Side-chain requirements of a minibinder against a Streptomyces rhodanese-related sulfurtransferase

A tryptophan set on a β-strand is the most distinctive residue of the site examined here on a rhodanese-related sulfurtransferase from Streptomyces. The site also includes a stretch of strand with both hydrophobic and charged side chains, several helical leucines, and loops bearing aspartate and proline. Variants of an 84-residue minibinder were each compared with the incumbent, the best design up to that point. All structures and effects on binding were computed, and however reasonable they appear, none was measured.

Target sequence: METRDLLGALSAWYADQCDGDWEHEFGVKIETLDNPGWLIQVDLPGTSKEGVTLAPESEEGVDGSWLHRSADGRILRVACGPKDLERAVRAALDFLST

Starting binder sequence: RLPPLTPNDWLLVIELIRDERDGRPVLRFFLRRPGDPDYDEDNPIDAAVIQGRSLRDIVRDAARRFQARLPPGQTVRFDDLLNQ

The two are predicted to dock like this:
Amino acid sequence: METRDLLGALSAWYADQCDGDWEHEFGVKIETLDNPGWLIQVDLPGTSKEGVTLAPESEEGVDGSWLHRSADGRILRVACGPKDLERAVRAALDFLST
Amino acid sequence: RLPPLTPNDWLLVIELIRDERDGRPVLRFFLRRPGDPDYDEDNPIDAAVIQGRSLRDIVRDAARRFQARLPPGQTVRFDDLLNQ
Repeated sequence: METRDLLGALSAWYADQCDGDWEHEFGVKIETLDNPGWLIQVDLPGTSKEGVTLAPESEEGVDGSWLHRSADGRILRVACGPKDLERAVRAALDFLST
Repeated sequence: RLPPLTPNDWLLVIELIRDERDGRPVLRFFLRRPGDPDYDEDNPIDAAVIQGRSLRDIVRDAARRFQARLPPGQTVRFDDLLNQ
């Protein structure tokens, strides 16, 4: 995935899930964290990833960068450092597109 | 490093939603209080033109637009950490 249009790719994935019903209960949420950082949450019910689990994965850089990704079959969660949001979106898309 | 959150801080919530008129995805922004899972659904800010814009710029614009609406002493805790 080239980094030039990560938001466009996430948006396209979201649109593919929308069928007139799913988007009224489920979706994609991004929040700021007080640690500081970002949390991306993607609802998995009704998607091709429903029930797919991912054991927690962590990455830490010497520059203070960090990323944590997990999925419990219902929610994909990607948390990251303040400068890592684009990397977190990429990590989410990598999970969603496999 | 940002200071600890206070009761006068607001946090951003960002949702992808389907626009009711044309069906295309829109980023919709809301405010919530720290520790409160409920957010103010009545006063969102939308970013309808997503393609060709960076996520950083869209988030910053939304945070600044909210900040301009808030009473003095209240802060959108937009973490300008994307620039650090």

In the starting model, the binder's first strand paired with a target strand through backbone hydrogen bonds from Ile14 to target Ile30 and from Leu16 to target Val28. Binder Arg18 and Arg32 formed salt bridges with target Glu23 and Glu31, respectively, and both binder helices presented leucines to the target.

(1) Ile58His, in the binder's first helix, raised predicted affinity sharply and gave the new incumbent. Both isoleucine and histidine only grazed target Leu7, so the local contacts did not explain the gain. Elsewhere, binder Leu11, Val13 and Leu55 came to rest against target Thr32, Glu31 and Ile30, respectively. Binder Arg18 lost a backbone hydrogen bond to target Tyr14, while Leu81 and Leu82 left target Pro36 and Trp38. The histidine may have acted indirectly, by altering how the binder sat along the target strand.

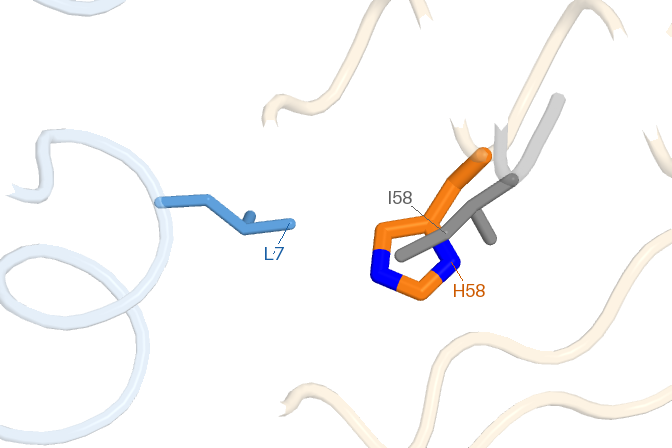
Ile58His beside target Leu7, with the old side chain in gray, the new one in orange and the target in blue. Throughout, dashed lines are the polar contacts of just the one model drawn; some don't hold up in repeat predictions, and the text doesn't count them.

(2) Val49Ile, in a binder loop, ranked lower than the incumbent and was not kept. Neither side chain held a steady contact with the target in this comparison, and binder Arg18 even gained a salt bridge with target Glu23. The cost of the extra methylene group was therefore not apparent from the interface.

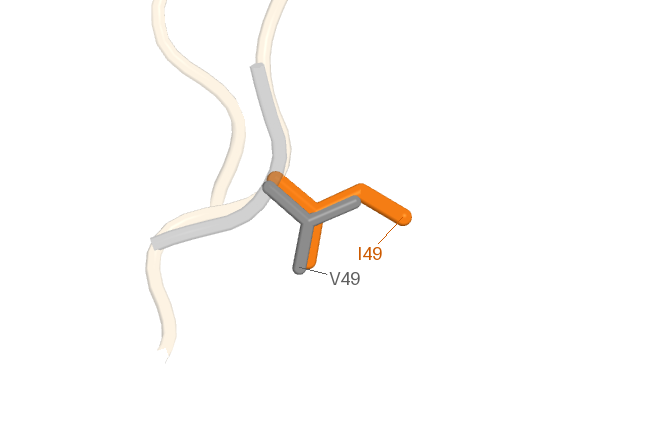
Val49Ile, with no target residue near enough to be drawn.

(3) The loop substitution Gly35Lys was disfavored by the calculation, and glycine stayed. Its backbone had formed a hydrogen bond with target Asp34, whereas lysine found no lasting partner despite its complementary charge. Binder Asp80 gained contact with target Pro82, but Leu16 and Leu27 parted from target Ser11 and Leu7, and binder Arg32 lost its hydrogen bond to the backbone of target Thr32. Glycine can adopt backbone angles that strain other residues, and the loop may have needed this freedom to approach the target.

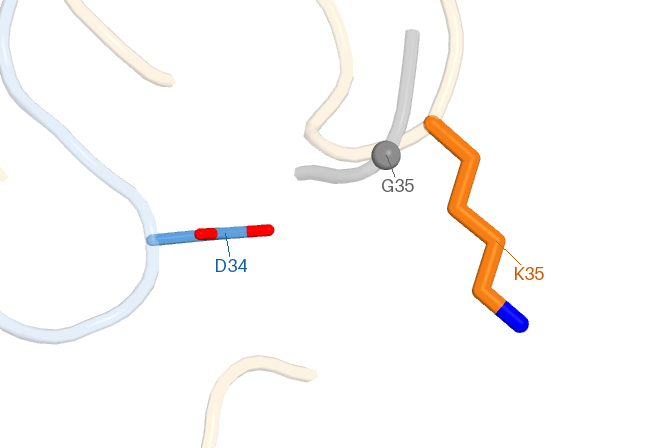
Gly35Lys shown with target Asp34.

(4) The Leu55Lys variant was expected to be a much weaker binder and was discarded. From the first helix, leucine had nestled among target Leu7, Ile30 and Leu85, with its backbone hydrogen-bonded to target Glu86. The variant could not be placed reliably, so its contacts were unknown. A likely cause was the cost of burying a charged amine among three hydrophobic side chains.

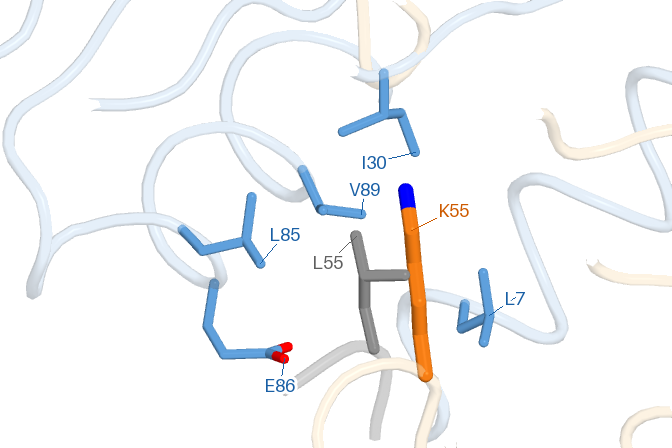
Leu55Lys laid onto the earlier design's pose, among target Leu7, Ile30, Leu85, Glu86 and Val89.

(5) With Leu2Asn, in the binder's N-terminal loop, predicted affinity fell steeply, and the incumbent stood. Asparagine lay against target Pro36 just as leucine had, and binder Leu81 gained contact with target Trp38. A polar amide is probably a poorer partner for a proline ring than leucine, although the contacts alone did not account for so large a loss.

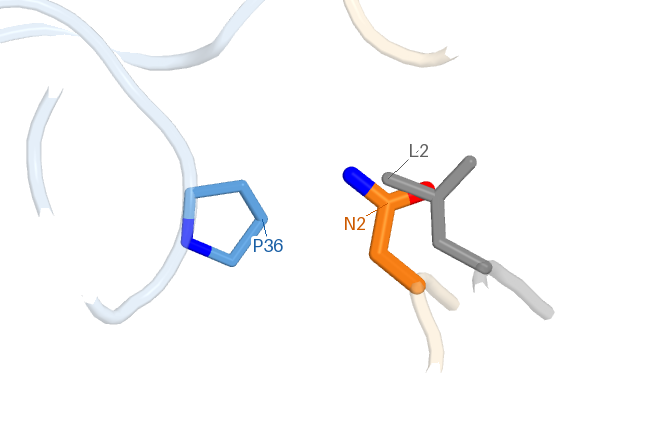
Leu2Asn next to target Pro36.

(6) Arg32Tyr, on the binder's second strand, ranked far lower and was rejected. Arginine had formed salt bridges with target Glu31 and Asp34 and a hydrogen bond to the backbone of target Thr32. With tyrosine, the calculation settled on no dependable arrangement of the complex. A guanidinium group offers a positive charge and several hydrogen-bond donors, which a neutral phenol presumably could not replace at this acidic patch.

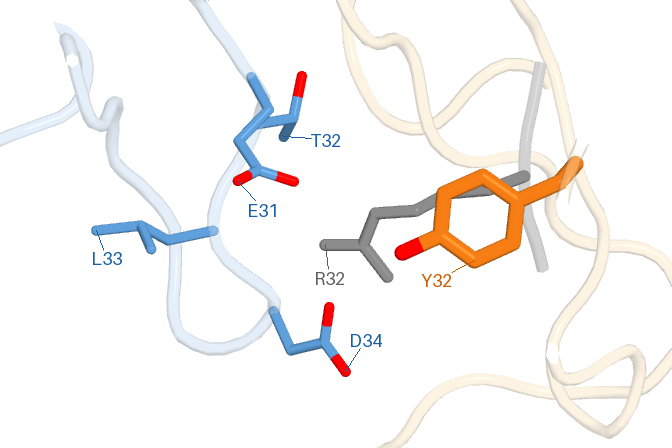
Arg32Tyr superposed on the earlier design's pose, with target Glu31, Thr32, Leu33 and Asp34.

(7) Leu81Val, in the second helix, was expected to hurt binding, so leucine was retained. Leucine had touched target Pro82, whereas valine met target Trp38 instead. Target Thr32 also lost both its packing with binder Leu11 and its backbone hydrogen bond with binder Arg32. The shorter, β-branched valine, which is less suited to helices, may have shifted this end of the binder at the expense of the strand contacts.

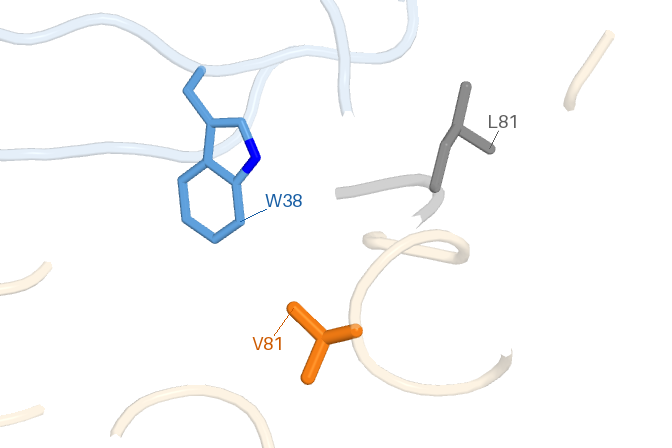
Leu81Val near target Trp38, with the old binder laid onto the new pose.

(8) The calculation strongly disfavored Leu55Phe, which was not carried forward. In place of leucine's contacts with target Leu7, Ile30 and Leu85, there was no trustworthy model of the interface. Because phenylalanine is also nonpolar, hydrophobicity alone appeared insufficient here. Together with the lysine result, this suggested a pocket that selected for shape as well, with little room for a rigid ring.

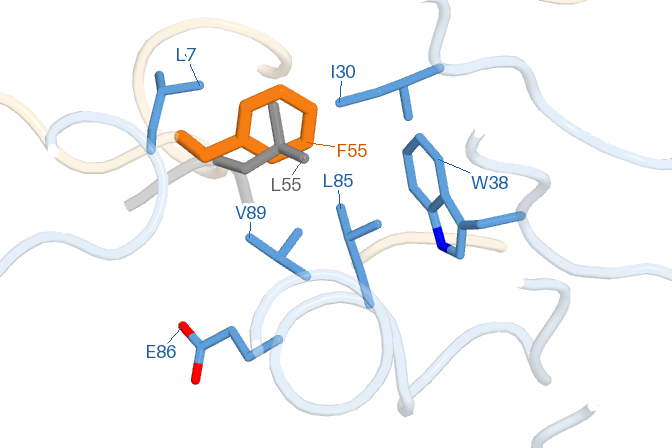
Leu55Phe with target Leu7, Ile30, Trp38, Leu85, Glu86 and Val89.

(9) Asp79Gly, in the second helix, lowered predicted affinity and was dropped. Aspartate had leaned on target Pro36, while glycine only brushed target Pro82. A backbone hydrogen bond from binder Arg18 to target Tyr14 and contact between binder Ile50 and target Ser11 appeared but did not compensate. Besides removing a packing surface, glycine may have loosened the helix.

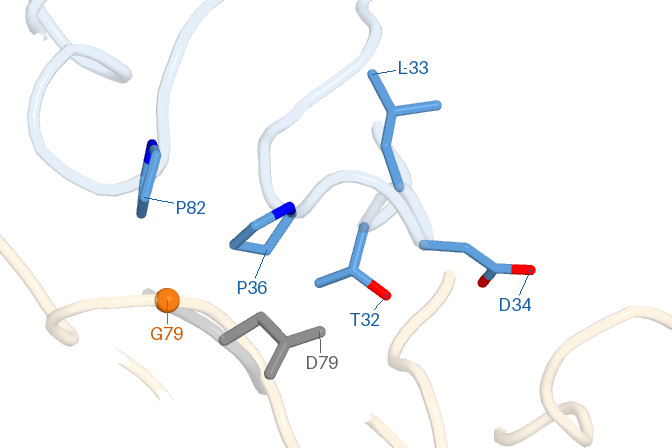
Asp79Gly with target Thr32, Leu33, Asp34, Pro36 and Pro82.

(10) Arg56Leu, in the first helix, ranked far below the incumbent and was set aside. Arginine had donated a hydrogen bond to the backbone of target Lys83, and its own backbone had bonded to target Glu86. Leucine kept neither interaction, although binder Arg18 gained a backbone hydrogen bond to target Tyr14. The long polar side chain plausibly helped to hold the helix against the target, a task for which leucine has no side-chain donor.

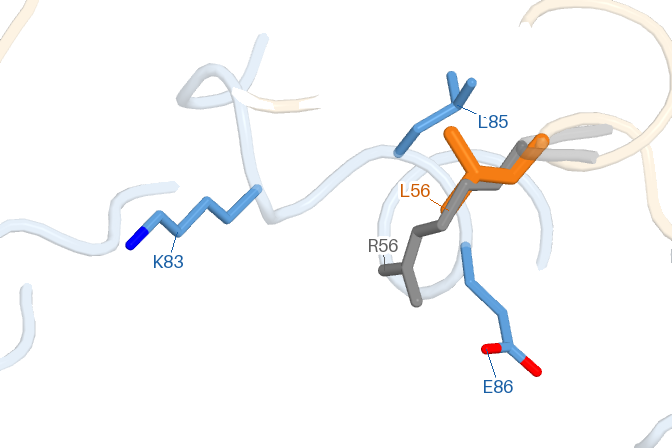
Arg56Leu beside target Lys83, Leu85 and Glu86.

(11) Ile14Phe, on the first strand, was expected to hurt binding severely, and isoleucine remained. It had engaged target Ile30 twice over, through backbone pairing and side-chain packing. The phenylalanine variant yielded no credible binding geometry. Since paired strands lie at a nearly fixed spacing, the larger ring may have been unable to fit without forcing them apart.

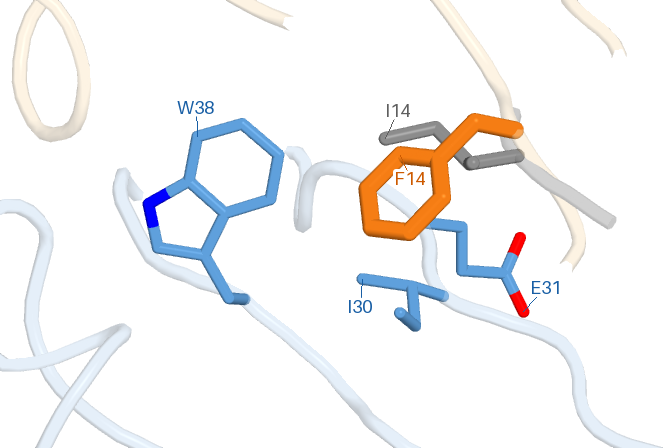
Ile14Phe laid onto the earlier design's pose, with target Ile30, Glu31 and Trp38.

(12) Gln51Pro, in the loop before the first helix, ranked far higher and joined His58 in the incumbent. Glutamine had made no persistent target contact, and proline only skimmed target Asp5. Binder Arg18 gained a backbone hydrogen bond to target Tyr14, along with packing and a salt bridge with target Glu23. Meanwhile, binder Leu16 withdrew from target Leu10 and Ser11, and binder Ile50 from target Leu7. With so little direct contact, the benefit may have come from proline restricting the loop to a conformation suited to the complex.

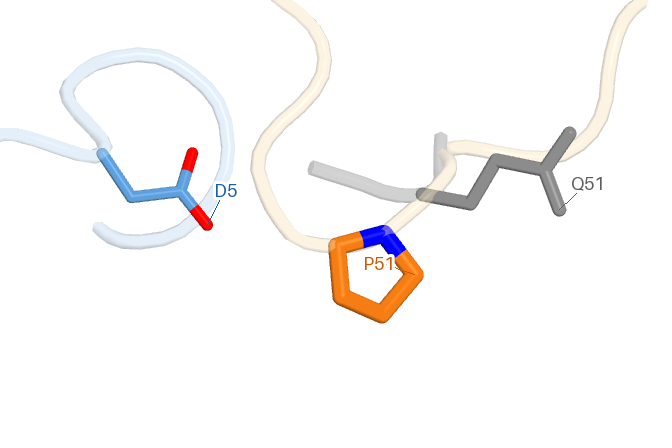
Gln51Pro near target Asp5.

(13) The Phe78Ala variant was expected to be a stronger binder and became the incumbent. Phenylalanine, in the loop before the second helix, had rested on target Thr32, whereas alanine had no stable target contact. Binder Leu81 and Leu82 now reached target Trp38 and Leu85, and binder Arg56 lay against target Glu86. Packing was lost between binder Arg18 and target Glu23, and between binder Pro25 and target Tyr14 and Ala15. Removing the ring may have let the second helix settle onto the hydrophobic surface around the tryptophan.

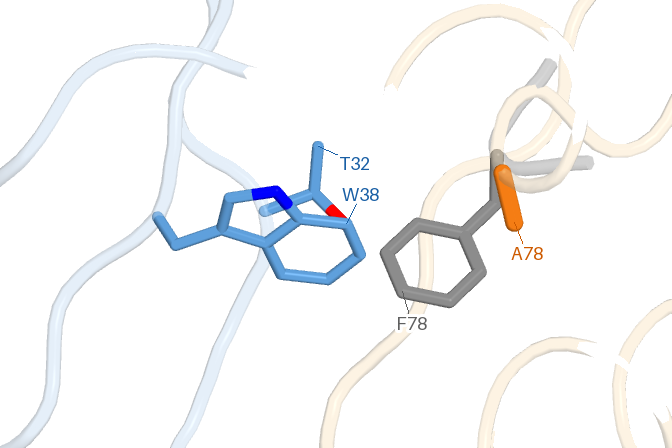
Phe78Ala with target Thr32 and Trp38.

(14) Arg21Ala left predicted affinity essentially unchanged, and the incumbent was kept. In the loop between the binder's first two strands, neither residue engaged the target consistently, which suggested that the arginine contributed little to the interface.

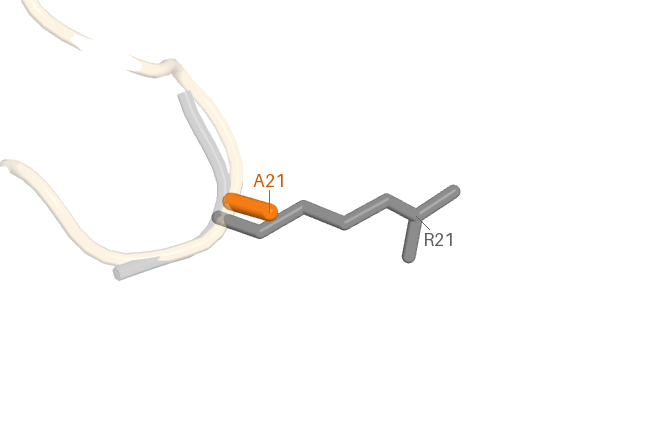
Arg21Ala, with no target residue within drawing distance.

(15) Arg18Tyr, on the first strand, ranked about level with the incumbent and was not adopted. Tyrosine preserved the contact with target Cys18 and gave up the salt bridge with target Glu23, but it added packing on target Ala15 and a backbone hydrogen bond to target Tyr14. Binder Pro25 also regained target Ala15, while binder Glu20 came near the like-charged target Glu23. The added contacts appeared roughly to offset the poorer electrostatics.

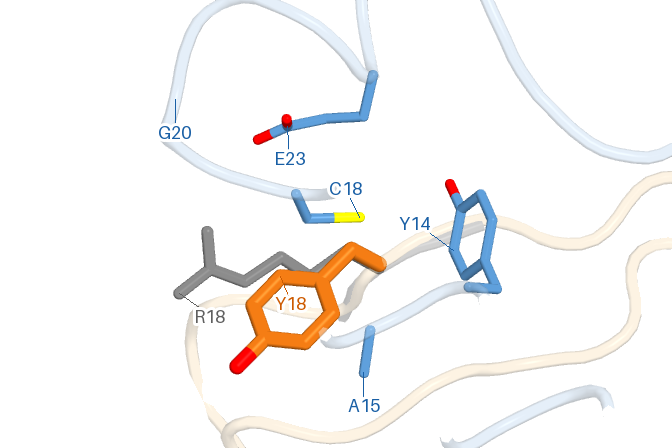
Arg18Tyr among target Tyr14, Ala15, Cys18, Gly20 and Glu23.

(16) Arg21Lys was neither favored nor disfavored by the calculation, so arginine stayed. Lysine likewise had no regular partner on the target, and a new contact between binder Gln84 and target Pro82 made no evident difference. As with alanine, this loop position seemed indifferent to the change.

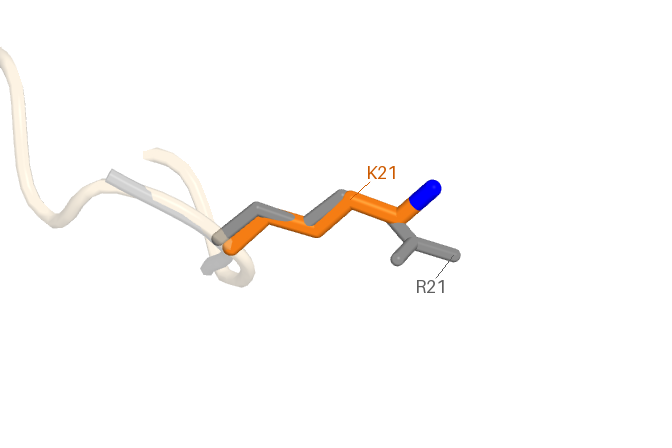
Arg21Lys, with no target residue close enough to appear.

(17) Leu55Arg caused a large fall in predicted affinity and was rejected. In the incumbent, leucine was surrounded by target Leu7, Ile30, Leu85 and Val89, and its backbone still bonded to target Glu86. The arginine variant could not be positioned with any certainty. Despite the nearby glutamate, a long cationic side chain probably suited this compact nonpolar pocket poorly, consistent with the lysine and phenylalanine results.

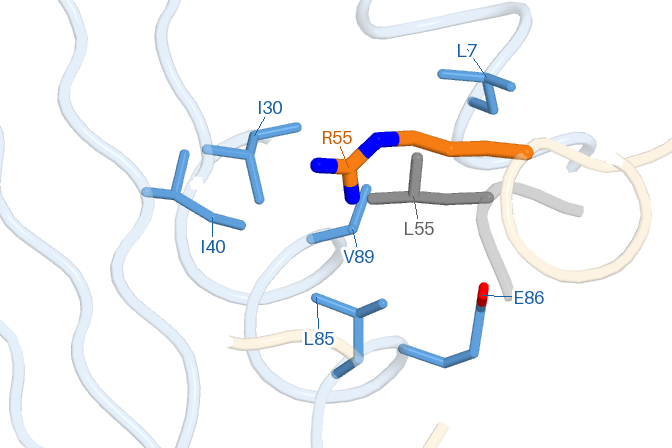
Leu55Arg superposed on the earlier design's pose, with target Leu7, Ile30, Ile40, Leu85, Glu86 and Val89.

The best design overall was Gln51Pro/Ile58His/Phe78Ala, which ranked far higher than the starting binder and had a confidently predicted interface.

Final binder sequence: RLPPLTPNDWLLVIELIRDERDGRPVLRFFLRRPGDPDYDEDNPIDAAVIPGRSLRDHVRDAARRFQARLPPGQTVRADDLLNQ

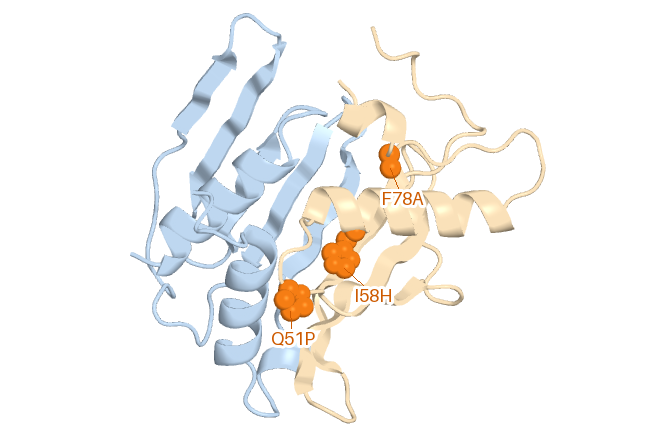
The final complex, with the target in pale blue, the binder in pale orange and the side chains that differ from the start as orange spheres.

Taken together, the predictions favored a binder that paired its first strand with the target, joining Leu12, Ile14 and Leu16 to the backbones of target Thr32, Ile30 and Val28. They favored aliphatic side chains at the hydrophobic contacts: isoleucine at binder position 14 against target Ile30, and leucine at position 55 among target Leu7, Ile30, Leu85 and Val89. Leucine was also preferred at binder positions 2 and 81, which with Leu82 covered the surface around target Trp38, Pro36 and Pro82. The preferred polar anchors were binder Arg32, bridging target Glu31 and Asp34, and binder Arg56 beside target Glu86.

Around this core, the calculation favored binder Gly35, Val49, Pro51, His58, Ala78 and Asp79, several perhaps more for shaping the binder than for direct contact. Binder position 21 tolerated alanine or lysine, and position 18 tolerated tyrosine. The predictions weighed most heavily against positive charge at binder position 55, phenylalanine at 14 or 55, a polar amide at 2, and the loss of arginine at 32 or 56.